Client: Which surface of the target does this nanobody cover?

Consultant: Mainly the acidic C-terminal helix and tail of a TlpA family protein disulfide reductase from Sedimenticola. All structures and binding outcomes here are computed predictions, not measurements.

Client: The target sequence is: MRLFQLEQATPVVPAPGLALPGLDGTMHQLSDYQGQVVVINFWSTWCAPCRREMPALEKAWQRLKPAGVVVLAVAMQDDPEMVRRFLQESGVTFPILLDQDGKASQQWSFSGIPATFVLDKRSRIIYRAMGLREWDSDEIIHRLIELAERE

The starting binder is: QVQLQESGGGLVQAGSSLRLACAATGSIISKYNVGWYRQAPGKQRGMVAIIYRNGFLFYADSVKGRFTISRDNAKNTVYLQMNSLKPEDTATYYCHAARLSSGVPPLGRDDYWGQGTQVTVSS

Predicted starting complex, target first:
Amino acid sequence: MRLFQLEQATPVVPAPGLALPGLDGTMHQLSDYQGQVVVINFWSTWCAPCRREMPALEKAWQRLKPAGVVVLAVAMQDDPEMVRRFLQESGVTFPILLDQDGKASQQWSFSGIPATFVLDKRSRIIYRAMGLREWDSDEIIHRLIELAERE
Amino acid sequence: QVQLQESGGGLVQAGSSLRLACAATGSIISKYNVGWYRQAPGKQRGMVAIIYRNGFLFYADSVKGRFTISRDNAKNTVYLQMNSLKPEDTATYYCHAARLSSGVPPLGRDDYWGQGTQVTVSS
């Protein structure tokens, strides 16, 4: 069976809480993003398929940012120095959050990375993607903008 | 329920311009995300341009800078201005209107399609 690029979550549930520092020390909470569609990507520098999708995720971020969609990438079980080096080498610009011990990430339902969740404006999980995706594809971009224009 | 009628297609030479119109009846077009899709023989239908209810615009990379989508609420019509046409733009162009259901997920979609208008660009 050919997988749809984004799986619609069934049932739809509120996202688990998330409160994590970025690389610059700024704290991010999911409550800070209520009213916006949020794409949350769980990854690490030691995950090759995670690194492979990052250019597409960056292109998606640039196309989605004007529509008010937020991309957050959670580096789980990873050394902040390694994360910082990856950021410098890759040139990605979306926020990277640090979950060094992986405990915040464990509250989210996935068994492997990369794993991505799309939240609506009320922080409910609407879509999931388990494994890498072509994040900058027209279909994904359209579906995320469509969700963002919805009230 | 909305009904969509396309017009403005035709046969033109490369470098020419065309303006497609998608006139809506039965509902107000600004209640929908409205876009143009195109399909060449043997290919899948692909997105061209979309104007969203809130005014945000989407363009496929292949048409950015050459095509402009707009909405005229007084005429209940969405337009696609196509400049600098290339043979690769040859396709049937379909108007599409959609909106996601309001309320609690799971999200439903109301989708409506026009019958299409042919655009042929000769070299």

Numbering is sequential along each chain, with no antibody scheme. What does the binder's first step, I50T/Y52H/S102Q, do?

Consultant: In CDR2, Ile50 rests on target His142, while Tyr52 hydrogen-bonds to that histidine and lies along Ile145, Glu146 and Glu149. In CDR3, Ser102 grazes target Arg150. Predicted binding is much weaker, with no reliable pose. Losing the cover over His142 is one plausible cause.

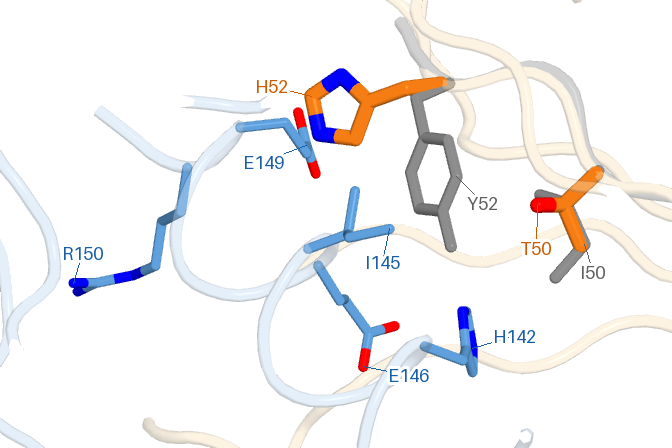
Y52H and I50T are overlaid on the earlier pose near target His142 and Glu149, with old side chains gray, new ones orange and target residues blue. These views use one predicted model apiece and draw its polar contacts as dashes; the text follows the consensus of the predictions, so the two can differ.

Client: What about R109H?

Consultant: Binder Arg109 forms a salt bridge with target Glu146, close to the target's similarly charged Arg143. The variant is a poorer predicted binder than the start. Histidine hydrogen-bonds to Glu146, which probably does not repay the lost charge pair.

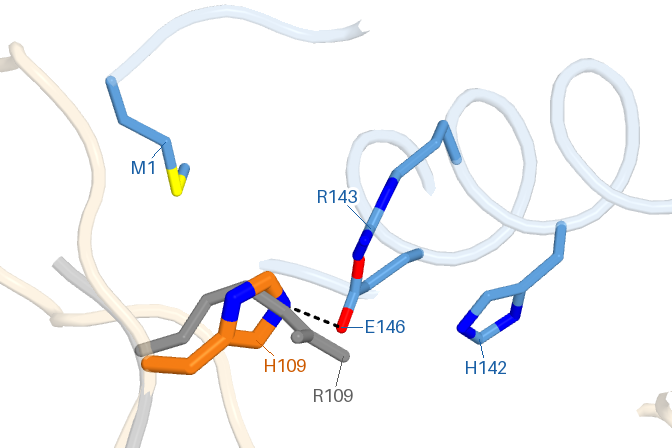
R109H is shown with target His142, Arg143 and Glu146.

Client: And Y52T/G103E/R109S?

Consultant: Besides the helix contacts of Tyr52 and Arg109, this involves Gly103, whose backbone bonds to target Arg150. The result is far inferior by the score and cannot be confidently placed. Threonine and serine may be too short to reach the helix.

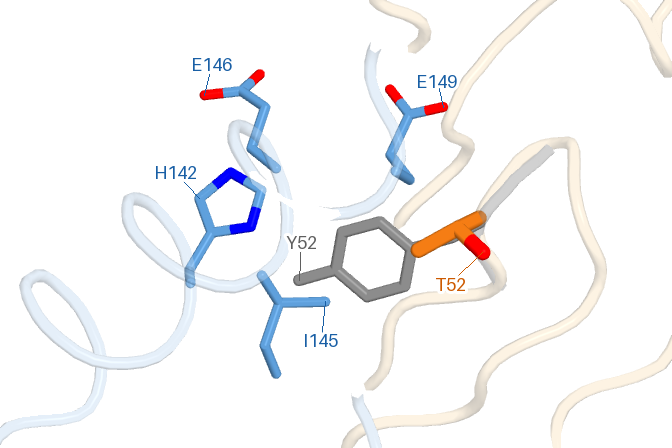
Y52T is overlaid on the earlier pose beside target His142, Ile145, Glu146 and Glu149.

Client: How does Y52A/F58Y/R109Y fare?

Consultant: Tyr52 and Arg109 change again, with Phe58, which sits against target Asp138 and Ile141. Predicted binding is far weaker, and the pose is uncertain. Every step that has lost the pose replaces Tyr52, suggesting it matters, though none isolates it.

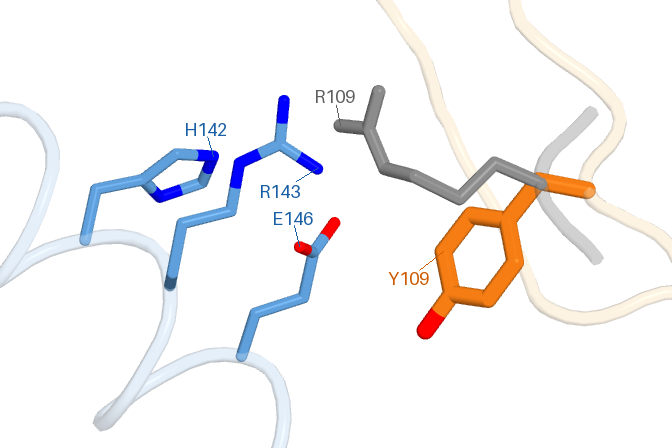
R109Y is overlaid on the earlier pose near target His142, Arg143 and Glu146.

Client: What happens with F56A/L107E?

Consultant: Phe56 covers a nonpolar patch of target Pro66, Ala67 and Ile145, and binder Leu107 leans on target Arg150. This is inferior to the start by the score. Alanine only brushes Ile145 and glutamate finds no lasting partner, so lost packing is the likely cost.

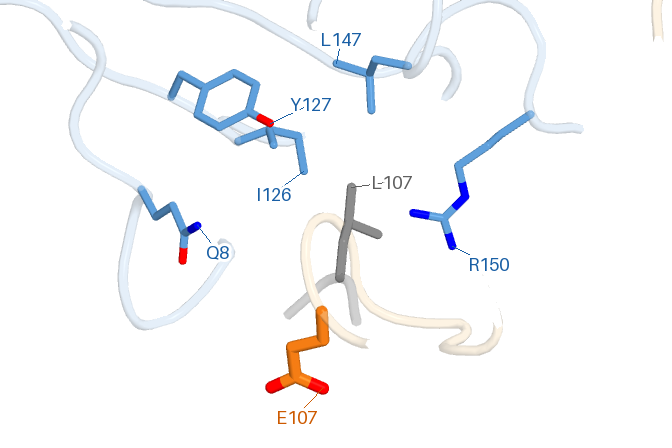
L107E is shown with target Gln8, Ile126, Tyr127 and Arg150.

Client: And V104P?

Consultant: Val104 only skims target Arg124 and Arg150. Predicted binding is stronger, making this the best design so far and the base for the next step. Proline makes no steady contact, so contacts do not explain the gain; it may stiffen CDR3 in a useful shape.

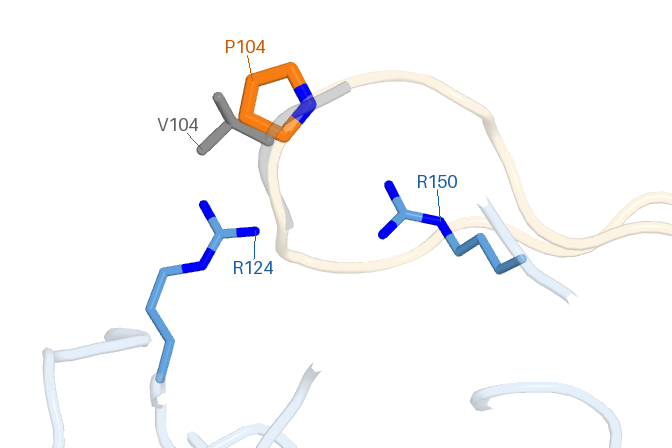
V104P is shown near target Arg124 and Arg150.

Client: What does Y52F/F56P/L100R do?

Consultant: Tyr52 and Phe56 cover the helix and nonpolar patch, while Leu100 meets target Glu146, Leu147 and Arg150. This is a poorer predicted binder than the best design so far. It sits differently, with Phe52 on target Ala19 and Gln29, and binder Arg100 bonding to target Gln34 and Gln36. The original site probably loses too many anchors together.

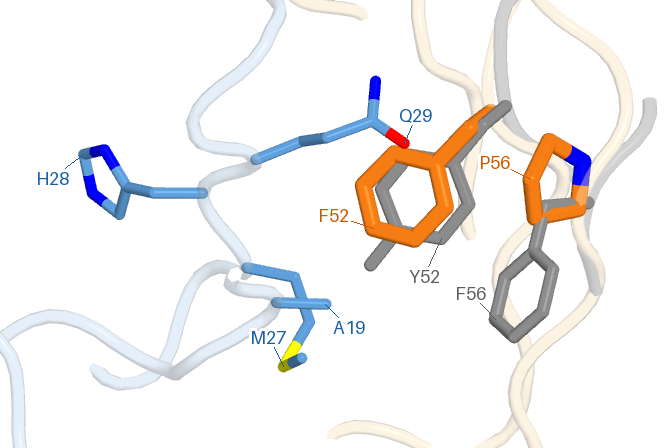
Y52F and F56P appear near target Ala19 and Gln29, with the old binder overlaid on the new pose.

Client: And N54S/R109H/D111E?

Consultant: In the best design so far, Asn54 grazes target Glu149, Arg109 bonds to target His142 and Glu146, and Asp111 has no steady contact. The combination is superior by the score, and all three changes carry forward. Ser54 hydrogen-bonds to Glu149 through backbone and side chain, His109 bonds to Glu146, and Glu111 stays free. Binder Arg53 moves its salt bridge from target Glu149 to Glu151. Since R109H alone was unfavorable earlier, the serine may supply the gain, but it is not isolated.

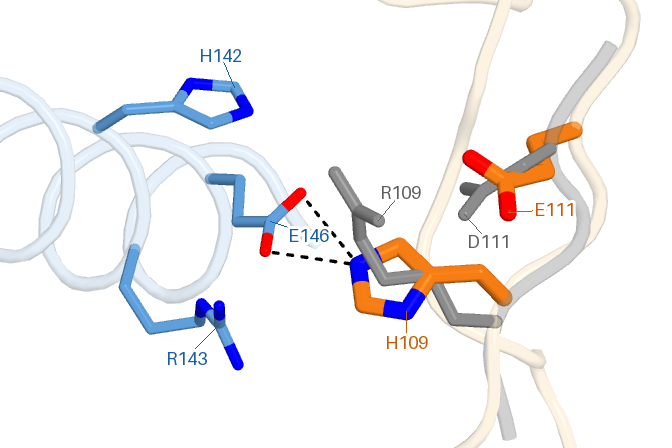
R109H and D111E are shown with target His142, Arg143 and Glu146.

Client: What about A98Y?

Consultant: Ala98 has no steady target contact. With tyrosine, predicted binding is much weaker. The new side chain bonds to target Glu146, but binder Arg53 and Ser54 each lose a hydrogen bond to target Glu149. The added bulk may lever CDR2 away from the helix end.

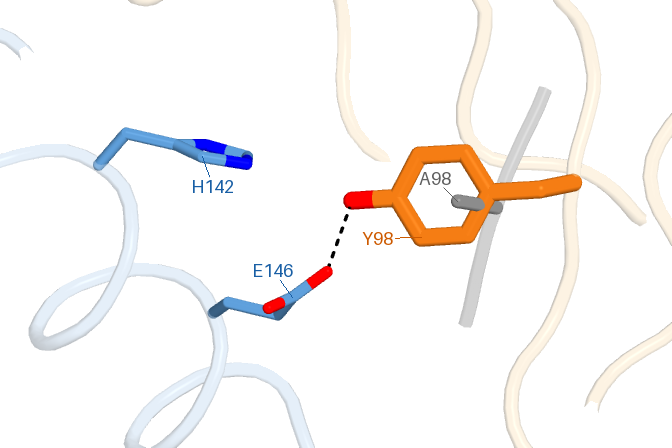
A98Y is shown beside target His142 and Glu146.

Client: And F56Y/L100I/L107H?

Consultant: Phe56 occupies the nonpolar patch, both leucines touch target Arg150, and Leu107's backbone bonds to target Gln8. This makes a far poorer predicted binder, without a dependable pose. The patch may tolerate a hydroxyl badly, although either leucine change could contribute.

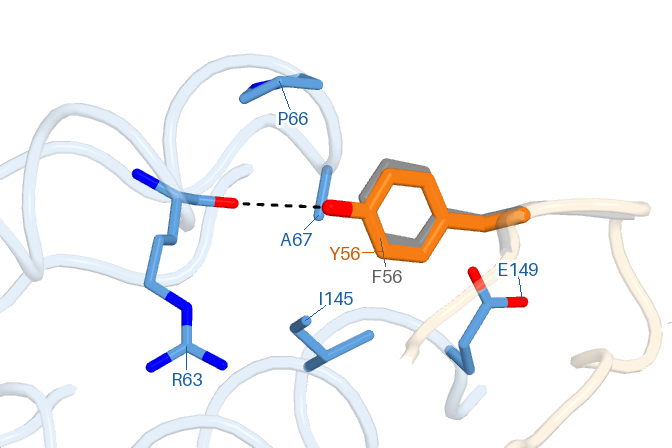
F56Y is shown with target Pro66, Ala67 and Ile145.

Client: How about N33K/F56Y/P106N?

Consultant: Alongside Phe56 on its patch, this changes Asn33, now just brushing target Glu146 and Glu149, and Pro106, just brushing target Gln8. By the score it is far inferior, again with no trustworthy placement. The shared F56Y is a suspect, but a long lysine or a looser CDR3 could also be responsible.

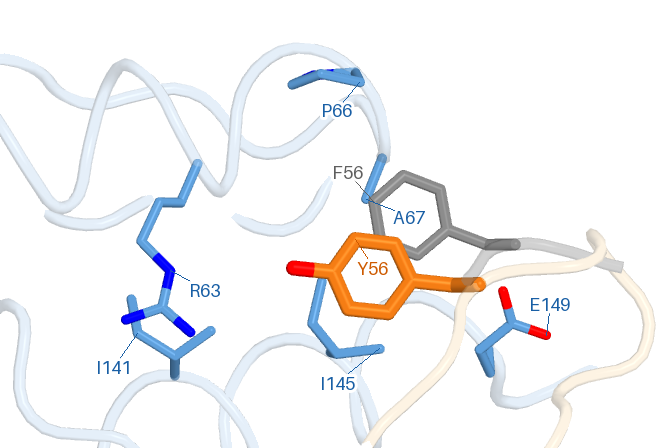
F56Y is shown among target Arg63, Pro66, Ala67, Ile141 and Ile145.

Client: What comes of F56V/A98Y?

Consultant: Phe56 spans the patch, whereas Ala98 has no regular partner. Predicted binding is weaker than for the best design so far. The pose shifts, Val56 keeps only target Ala67, Tyr98 bonds to target Glu146, and binder Arg53 loses contacts at the tail. The penalty is smaller than for A98Y alone, perhaps because the shift accommodates the tyrosine.

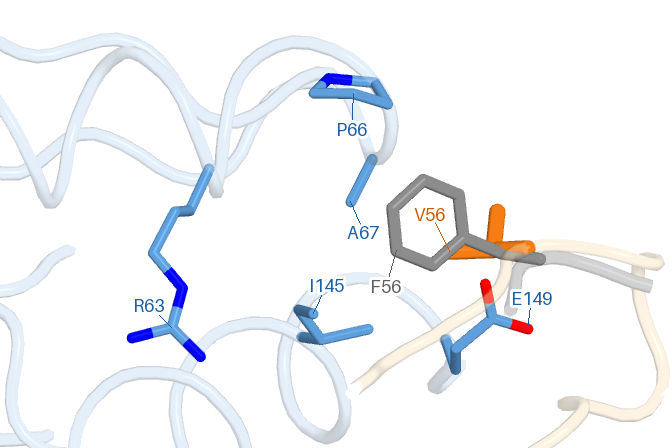
F56V is shown with target Pro66, Ala67 and Ile145.

Client: And N33A/F58L/P105N?

Consultant: Asn33 skims the helix, Phe58 rests on target Asp138 and Ile141, and Pro105 on target Val12 and Arg124. The variant is inferior by the score. Leu58 trades Asp138 for target His142, while binder Met47 loses target Glu139 and His142. Binder Pro106 takes over Val12. Disturbed packing along the helix may be the cost.

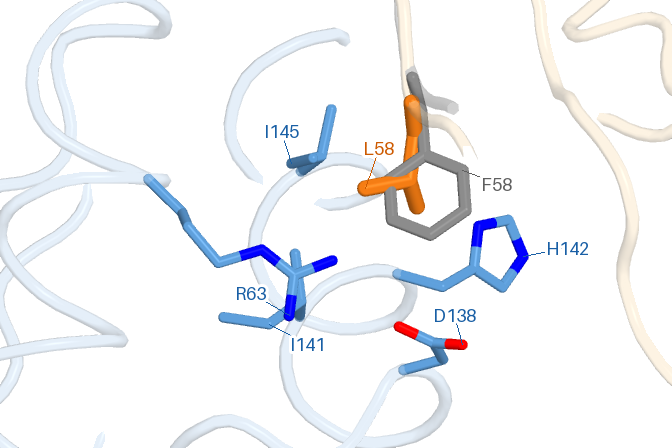
F58L is shown with target Asp138, Ile141 and His142.

Client: What about P105D/L107F?

Consultant: Pro105 lies against target Val12 and Arg124, and Leu107 touches target Gln8 and Arg150. This is a better predicted binder and becomes the best design so far. Phe107 nestles among target Gln8, Ala9, Val12, Ile126 and Tyr127. Asp105 hardly reaches the target, but binder Pro106 now covers Val12 and makes a backbone bond to Arg150, replacing one from binder Gly103. That rearrangement also accompanied P105N, so filling the largely nonpolar pocket seems the likelier source of the gain.

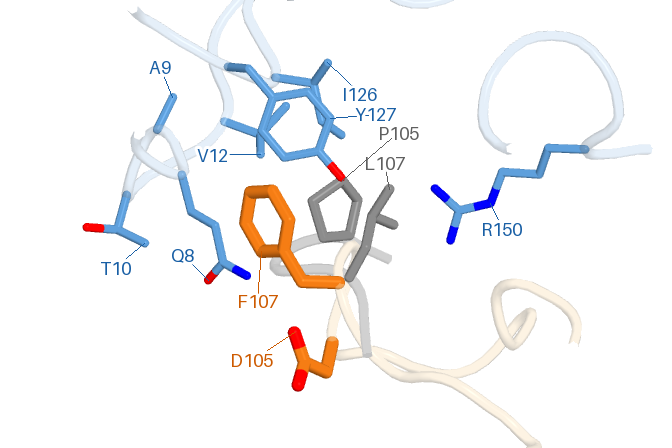
L107F and P105D are shown with target Gln8, Val12, Ile126, Tyr127 and Arg150.

Client: How does I50T/R53Y/S54H do?

Consultant: Ile50 touches target His142, Arg53 pairs with target Glu151, and both Arg53 and Ser54 bond to target Glu149. Predicted binding is far weaker, with no reliable pose. Removing a positive charge and adding bulk beside the acidic tail may be responsible, as may I50T.

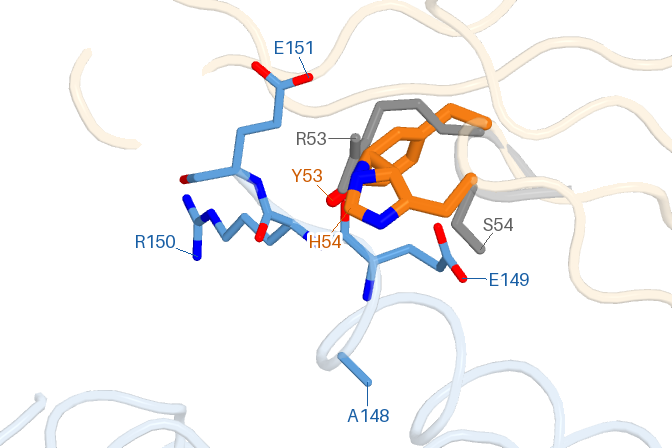
R53Y and S54H are overlaid on the earlier pose near target Glu149 and Glu151.

Client: And S54D/Y59Q?

Consultant: Ser54 bonds to target Glu149, while Tyr59 only grazes target Arg63. The pair is far inferior by the score, and its placement is unresolved. Aspartate would plausibly repel Glu149, though the effect of Y59Q cannot be separated.

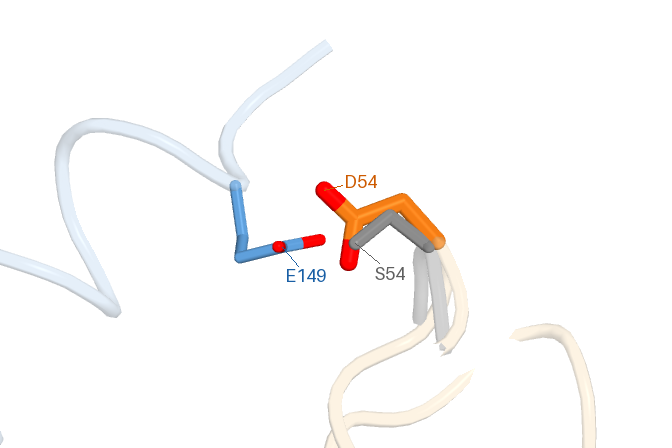
S54D is overlaid on the earlier pose beside target Glu149.

Client: What does F107H do?

Consultant: Phe107 fills the pocket around target Val12 and Ile126. Predicted binding is essentially unchanged, and phenylalanine stays. Histidine keeps target Gln8, Val12 and Ile126 and bonds to the backbone of Ala9, which may offset its reduced packing.

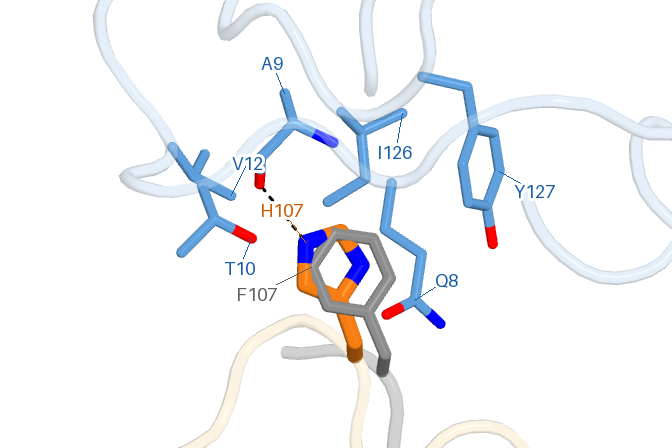
F107H is shown with target Gln8, Ala9, Val12, Ile126 and Tyr127.

Client: Which design is best overall?

Consultant: The one carrying N54S/V104P/P105D/L107F/R109H/D111E, a far better predicted binder than the start, with a confidently modelled interface. Its sequence is: QVQLQESGGGLVQAGSSLRLACAATGSIISKYNVGWYRQAPGKQRGMVAIIYRSGFLFYADSVKGRFTISRDNAKNTVYLQMNSLKPEDTATYYCHAARLSSGPDPFGHDEYWGQGTQVTVSS

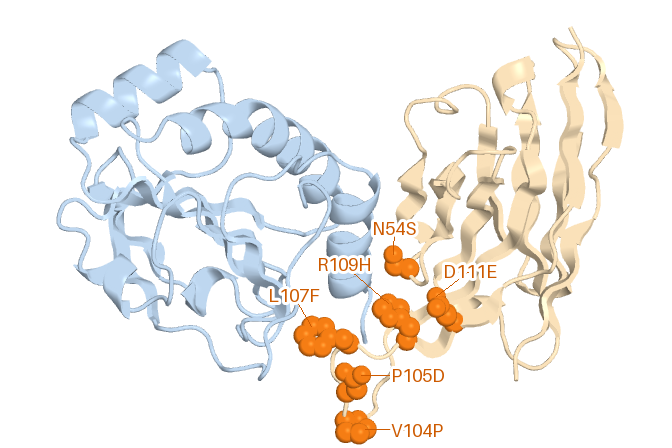
The final complex shows the target in pale blue and the binder in pale orange, with side chains that differ from the start as orange spheres.

Client: So what does this target want from a binder?

Consultant: The predictions favor nonpolar and aromatic cover along its last helix, from binder Met47, Ile50, Tyr52, Phe56 and Phe58, with Tyr52 also bonding to target His142. They favor polar partners for the target's glutamates: positive Arg53 for Glu151, small Ser54 for Glu149, and a hydrogen-bond donor at 109 for Glu146. In CDR3, they favor Leu100 against the helix end, proline at 104, backbone bonds to target Arg150, and a ring at 107, phenylalanine or histidine, beside target Val12 and Ile126.

They disfavor tyrosine's bulk at binder position 98, even though it adds a hydrogen bond. On the less certain evidence of combined changes, they also disfavor replacing Tyr52, Phe56 or Phe58, or putting an acidic or bulky side chain at 54.